# Designing a minibinder against a Death-on-curing protein

The site on this Death-on-curing protein from Bacteroidota poses a problem of mixed chemistry. Aromatic and aliphatic side chains lie among acidic and basic ones, so a binder has to cover greasy surface without stranding charges. Every structure here was computed rather than measured, and each change in binding is a model's prediction.

Target: MILIEDILELHRLSIKFYGGAEGVRDSGLLESAIGRPFQTFGGNDLYATIFEKAAALGESLIVNHPFVDGNKRTGFLAMVALVESEGFRIIASQEEAYTFTIAISTGVKKVDEIVEWLRINSKA

Starting 70-residue minibinder: SSKALLILVKLIIDFAKAGGEKLKTPEGQEQLEILEKMAEALENGASEEEIEEYEDKAERIQKKYFGPLI

Co-folded model of the target and the binder:
């Protein structure tokens, strides 16, 4: 499970290490993004696997832009954090991660394509 | 928290290893070894004081020796 405090800490570190303005632009969008992975219908998860949960979280953070700055960086870090919380490790170059993150931000990759990328680039 | 910093430090390590160029110098290798020991300490339960020190040190290493994340 990932908490709002975890996302805020990843964001803080992202700004500290790589620059940009601090701050949450839209707290409602942030809360929605964090809640999305854990949504249920009829008692069943809409995003069943950790890869699906990570994709939902990352897409929402990157596309809906809840922070003033650092949404792409924070979104990628949040996906890594979720996937690795279940014992996986993301293995990708910086260039591959950049290209992946840009594809999310431009709408080229949606949840299904994000899940595919995370599965291909994760090792148990 | 140590969880967030560990995620970031491990990613910096992985990207540095894939990127290659600064690993070719003794100085770059030394900085990578520092980050690797930091990650190990964070996994094994660093104190709050150690976490603050590691955060500042990791930031300085990243900015001086390695490129942007994304």
């Amino acid at each position: 499970m990932i908490l709002i405090e975890d996302i805020l800490e990843l964001h803080r570190l992202s700004i500290k290490f790589y620059g940009g303005a601090e701050g949450v632009r839209d707290s409602g969008l942030l809360e929605s993004a964090i809640g999305r992975p854990f949504q249920t219908f009829g008692g069943n998860d809409l995003y069943a696997t950790i890869f699906e949960k990570a994709a939902a979280l990352g897409e929402s953070l990157i596309v809906n832009h809840p922070f003033v700055d650092g949404n792409k960086r924070t979104g990628f870090l949040a996906m890594v954090a979720l996937v690795e919380s279940e014992g996986f490790r993301i293995i990708a170059s910086q260039e591959e991660a950049y290209t992946f993150t840009i594809a999310i931000s431009t709408g080229v990759k949606k949840v299904d394509e994000i899940v595919e990328w995370l599965r291909i680039n994760s090792k148990a | 928290s140590s969880k967030a910093l560990l995620i970031l430090v491990k990613l910096i390590i992985d990207f540095a290893k894939a990127g290659g160029e600064k690993l070719k110098t003794p100085e770059g290798q030394e900085q990578l070894e520092i980050l690797e020991k930091m990650a190990e300490a964070l996994e094994n339960g660093a104190s709050e004081e150690e976490i603050e020190e590691y955060e500042d040190k990791a930031e300085r290493i990243q900015k001086k020796y390695f490129g942007p994340l994304i």

The binder initially met the target with helix 1, helix 3 and both terminal loops. Each variant was compared with the parent, meaning the best design up to that point.

1. S1I/L8G/I70K was computed to be strongly unfavorable. The model could not place the variant reliably, so only the parent's contacts offer clues. Binder L8 had rested on target F17, and the terminal I70 on target R73, F76, Y98 and T101. Glycine removes a side chain and tends to weaken a helix, while lysine brings charge to a largely nonpolar patch. Either could have done harm.

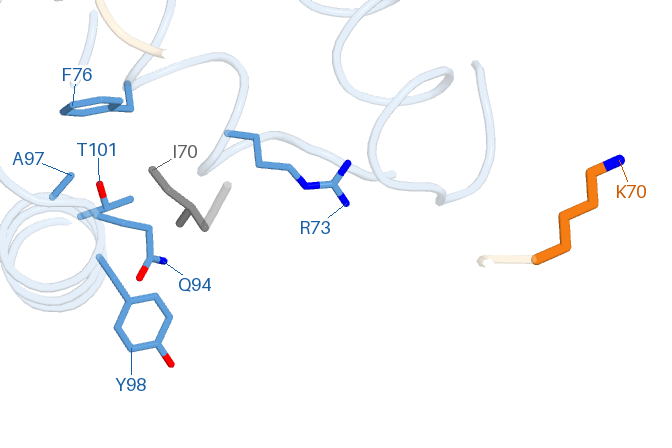
I70K laid onto the parent's pose near target R73, F76, Y98 and T101, with the old side chain gray, the new one orange and target residues blue. Each close-up shows one of several predicted models, with close polar atoms joined by dashes; a bond that most other predictions lack is treated as absent in the text.

2. A4P/I7T/P68D was computed to be favorable and became the parent. In helix 1, P4 kept alanine's contacts with target E9 and L10, and T7 touched target L10 and V80 as well as A81. Loop residue 68 stayed peripheral, and binder S1 lost its backbone hydrogen bond to target E9. Proline is often tolerated in a helix's first turn, and the smaller threonine may have seated better, but no mutation was tested alone.

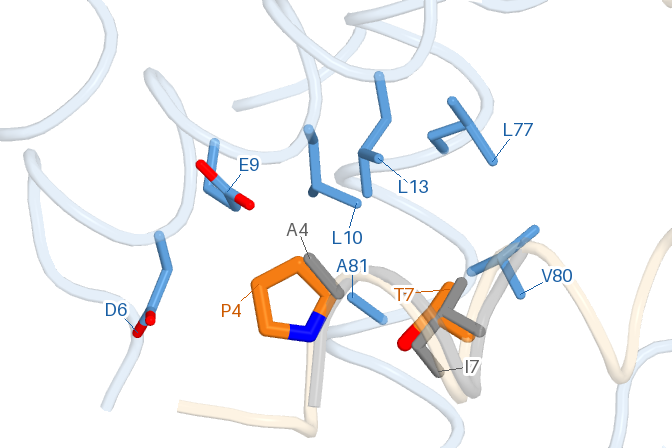
I7T and A4P beside target E9, L10, V80 and A81.

3. For L8W/I12L/I70V, the computed effect was strongly unfavorable. The binder shifted, with W8 leaving target F17 for D6, E9, L10, L13 and A81, and L12 moving from target F17 to L13 and Y18. V70 kept target Y98 and met K72 but lost the rest of its patch. The bulky indole may have forced a poorer docking arrangement.

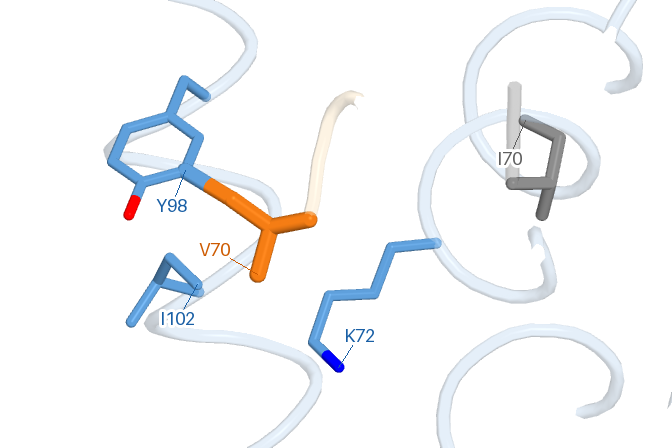
I70V near target K72, Y98 and I102, with the old binder laid onto the new pose.

4. K10D/E55N/E59Q was also computed to be highly unfavorable, and yielded no dependable complex. In the parent, binder K10 had paired with target E84, while in helix 3 E55 paired with target R12 and K16, and E59 with K16. Aspartate would put acid against acid, and the amides cannot form salt bridges, so lost charge complementarity is a plausible cause.

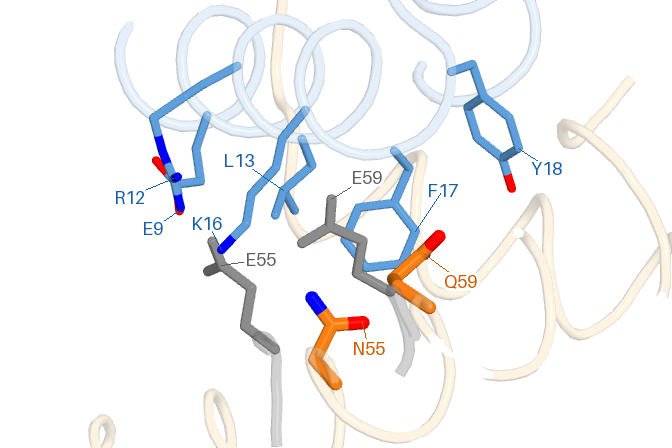
E55N and E59Q laid onto the parent's pose near target R12, L13, K16 and F17.

5. P4M/F15Y/I70V came out as very unfavorable in the computation. Its position on the target was uncertain. Binder F15 had lain against target F76, A92, S93, Q94 and A97, where an added hydroxyl might lack room or a partner. Lengthening residue 4 and shortening residue 70 could have contributed too.

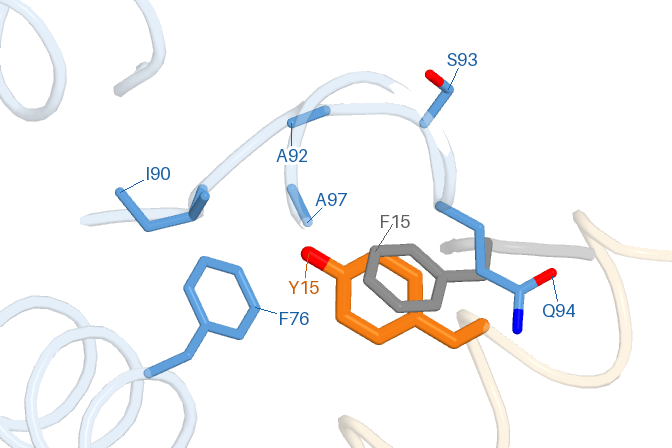
F15Y among target F76, A92, S93, Q94 and A97.

6. The computation rated L11Y/Q62L/I70V as strongly unfavorable. Binder Y11 touched target F76 and L77, and L62 kept glutamine's contacts with target F17 and Y18. The clearest change was at V70, which left the patch around target F76 and Y98 for Y18 and a backbone hydrogen bond to Q94. Valine may be too short to hold the tail there, although it never appeared alone.

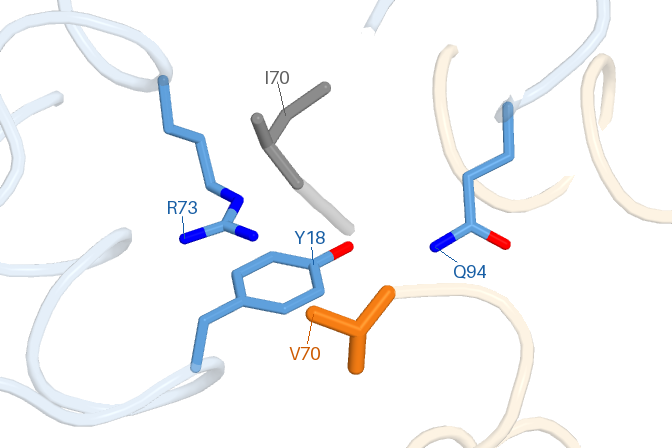
I70V near target Y18, R73 and Q94, with the old binder laid onto the new pose.

7. T7F/K10Q/D14Y was computed to be very unfavorable, with no trustworthy docking. It removed the charges by which binder K10 and D14 had paired with target E84 and R89. It also put a large ring where T7 had fitted against target L10, V80 and A81, so crowding is as plausible as lost electrostatics.

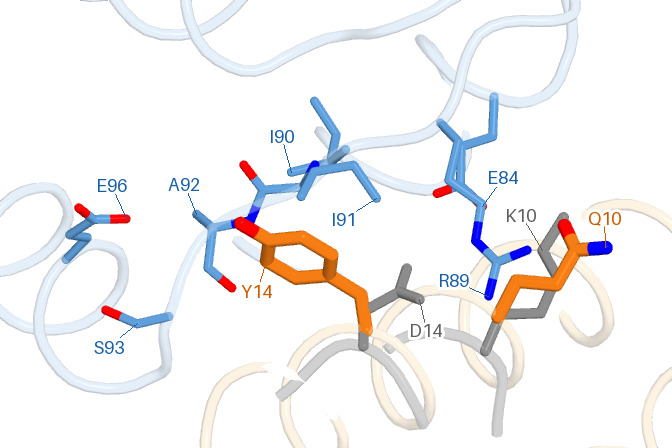
D14Y and K10Q laid onto the parent's pose near target E84, R89 and I91.

8. D14A/Q62W/I70W was computed to be essentially neutral, and the parent was retained. A14 gave up the salt bridge to target R89. W62 added target Q94 to its contacts with F17 and Y18, while W70 covered isoleucine's whole patch plus target Y18 and Q94. Either the salt bridge was dispensable or the extra aromatic contact offset its loss.

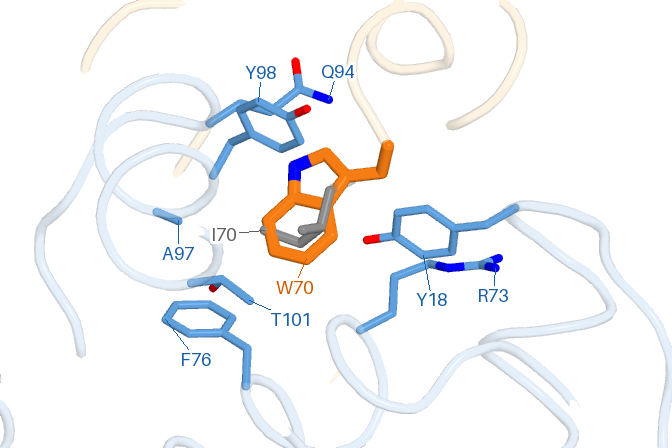
I70W against target Y18, R73, F76, Q94, A97, Y98 and T101.

9. K10R/F15I/Q62V proved favorable in the computation and was carried forward as the parent. Binder R10 kept the salt bridge to target E84, despite lying near the like-charged R89. I15 touched only target Q94, and V62 stayed on target F17 and Y18. Binder L11 gained target L77 and D14 gained I91, though L69 lost its backbone hydrogen bond to target Q94. A smaller residue 15 may have let helix 1 settle, and valine suits aromatic neighbors, but the credit cannot be divided.

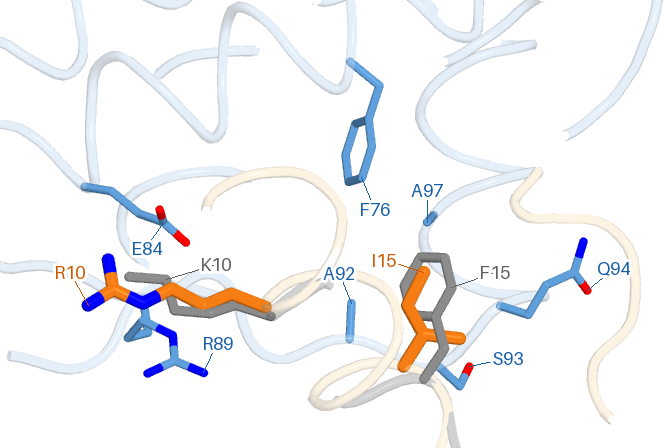
F15I and K10R near target F76, E84, R89 and Q94.

10. D14E/I15L/L69P was computed to be unfavorable. E14 traded the salt bridge with target R89 for a hydrogen bond to the backbone of A92, and L15 added target S93. In the tail, P69 lost target L77 and I70 lost Y98, while binder L11 left target V80. Weaker nonpolar packing may have outweighed the new contacts.

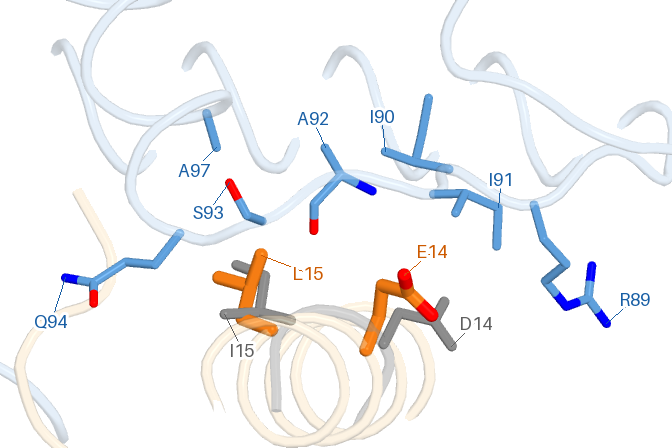
D14E and I15L near target R89, I91, A92, S93 and Q94.

11. With P4S/I12T/V62A, the computed change was sharply unfavorable. S4 and A62 kept their predecessors' partners, but T12 lost target F17 and only grazed Y18. Binder L11 also lost target L77 and V80, and K63 no longer hydrogen-bonded to the backbone of target K16. Smaller side chains probably left the aromatic pair less well covered.

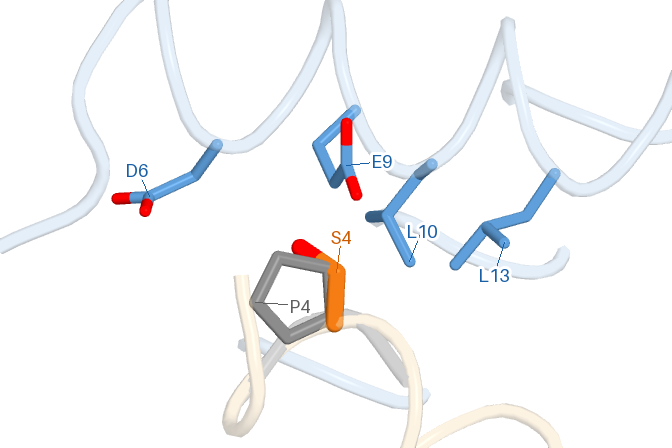
P4S beside target D6, E9, L10 and L13.

12. P4R/D56F/I70M was likewise computed to be strongly unfavorable. R4 touched target E9 without forming a salt bridge and lost L10. F56 made no lasting contact where aspartate had paired with target K16, and binder E59 and K63 lost their bonds to that lysine too. M70 kept only target R73 and T101, suggesting that hydrophobicity alone did not secure the tail.

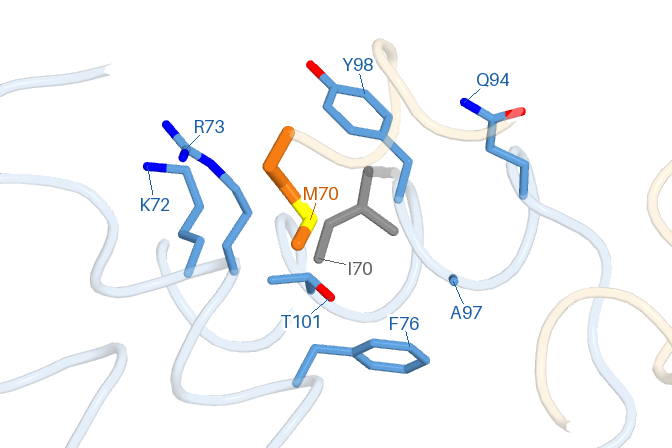
I70M near target R73, F76, Y98 and T101.

13. A large unfavorable change was computed for R10F/L11M/D14P. M11 preserved leucine's contacts with target F76, L77 and V80. Binder F10 and P14 still touched target R89 and I91, respectively, but the salt bridges to E84 and R89 were gone. Proline in mid-helix also lacks the amide hydrogen that the helix needs, a likely further cost.

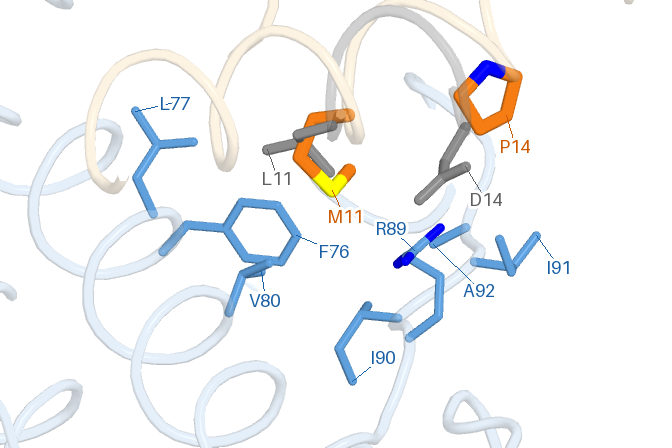
L11M and D14P near target F76, L77, V80, R89 and I91.

14. D14P/A58G/V62S was computed to be very unfavorable, and the model settled on no reliable arrangement. Binder A58 had touched target F17, and V62 both F17 and Y18. Glycine and serine offer those rings little nonpolar surface, and proline and glycine could each have destabilized a binding helix.

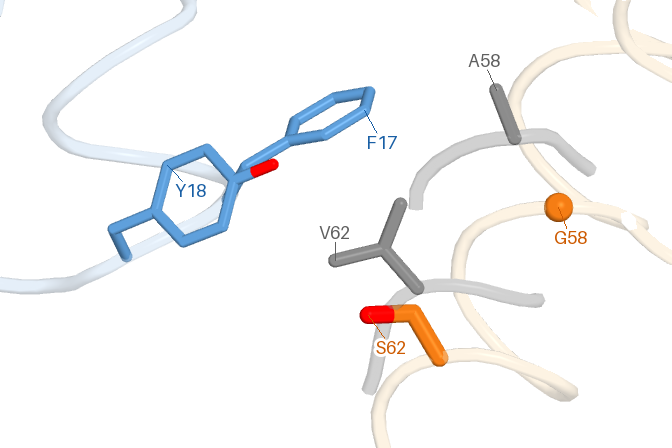
V62S and A58G laid onto the parent's pose beside target F17 and Y18.

15. L8Y/A18T/D68W was unfavorable by computation. Y8 added target L13, S14 and Y18 to leucine's F17 and L77, and binder T18 stayed on target A92 and S93. W68 engaged target Y18, Q94 and Y98. Binder L69 lost target L77 and K63 lost its hydrogen bond to target K16, but the contacts do not clearly explain the result.

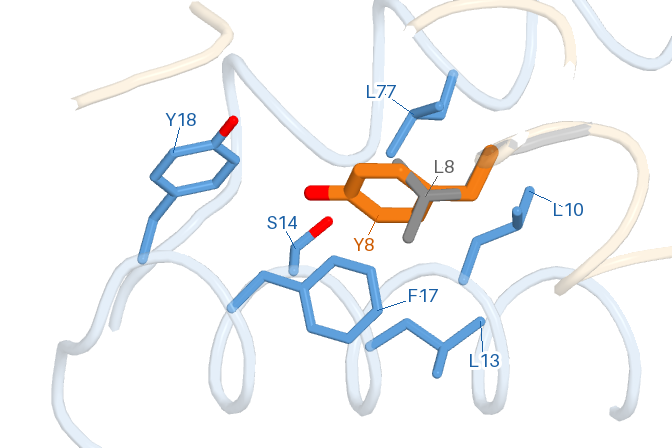
L8Y among target L13, S14, F17, Y18 and L77.

16. P4H/L5W/E59A was computed to be strongly unfavorable. H4 gained a hydrogen bond to target D6, but W5 only brushed target L13, on which leucine had rested, and A59 lost the salt bridge to target K16. Binder R10 also parted from target E84, and T7 and L11 from target L10 and L77. Added bulk near its start may have unseated helix 1.

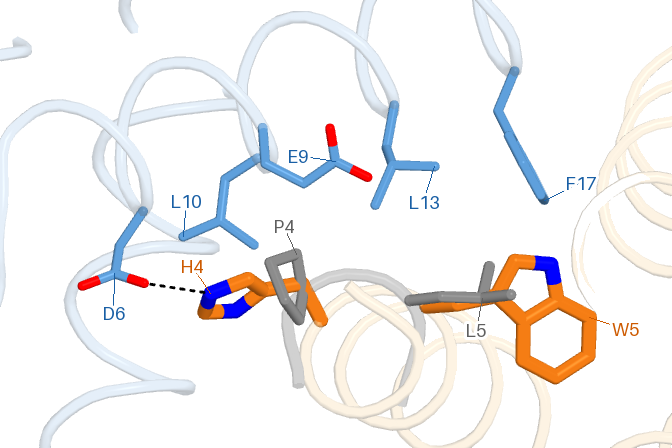
P4H and L5W near target D6, E9, L10, L13 and F17.

The best design was variant 9, which carried A4P/I7T/K10R/F15I/Q62V/P68D relative to the start. It had a confidently modelled interface and was predicted to bind far better than the starting design.

Final sequence: SSKPLLTLVRLIIDIAKAGGEKLKTPEGQEQLEILEKMAEALENGASEEEIEEYEDKAERIVKKYFGDLI

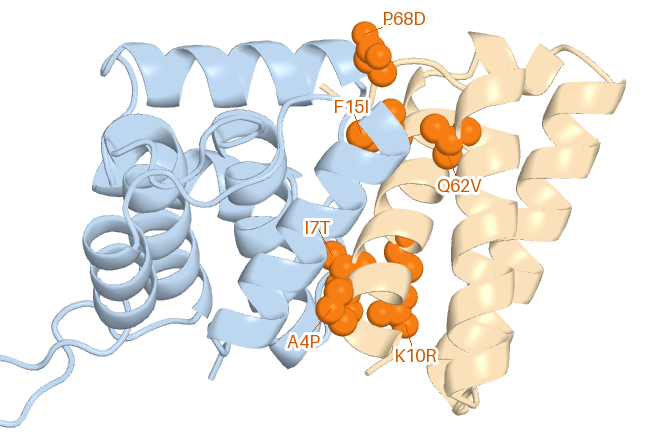
The whole final complex, with the target pale blue, the binder pale orange and side chains that differ from the start as orange spheres.

Because mutations always came in groups, the preferences at single positions remain inferences. The predictions favor a core of moderately sized aliphatic side chains: binder L8, I12 and V62 around target F17 and Y18, and L11 and L69 over the surface around target L77. They favor compact P4 and T7 near target L10, and isoleucine at position 15. The terminal residue should cover target F76, Y98 and T101, as isoleucine and tryptophan did and valine and methionine did not.

Around that core, the predictions favor a base at binder position 10 facing target E84, and acids at 55, 56 and 59 facing target K16, with E55 also reaching R12. The pairing of binder D14 with target R89 appeared more negotiable. They argue against proline or glycine in mid-helix, added bulk early in helix 1, and very small or polar replacements over target F17 and Y18. Extra contacts alone did not ensure better predicted binding.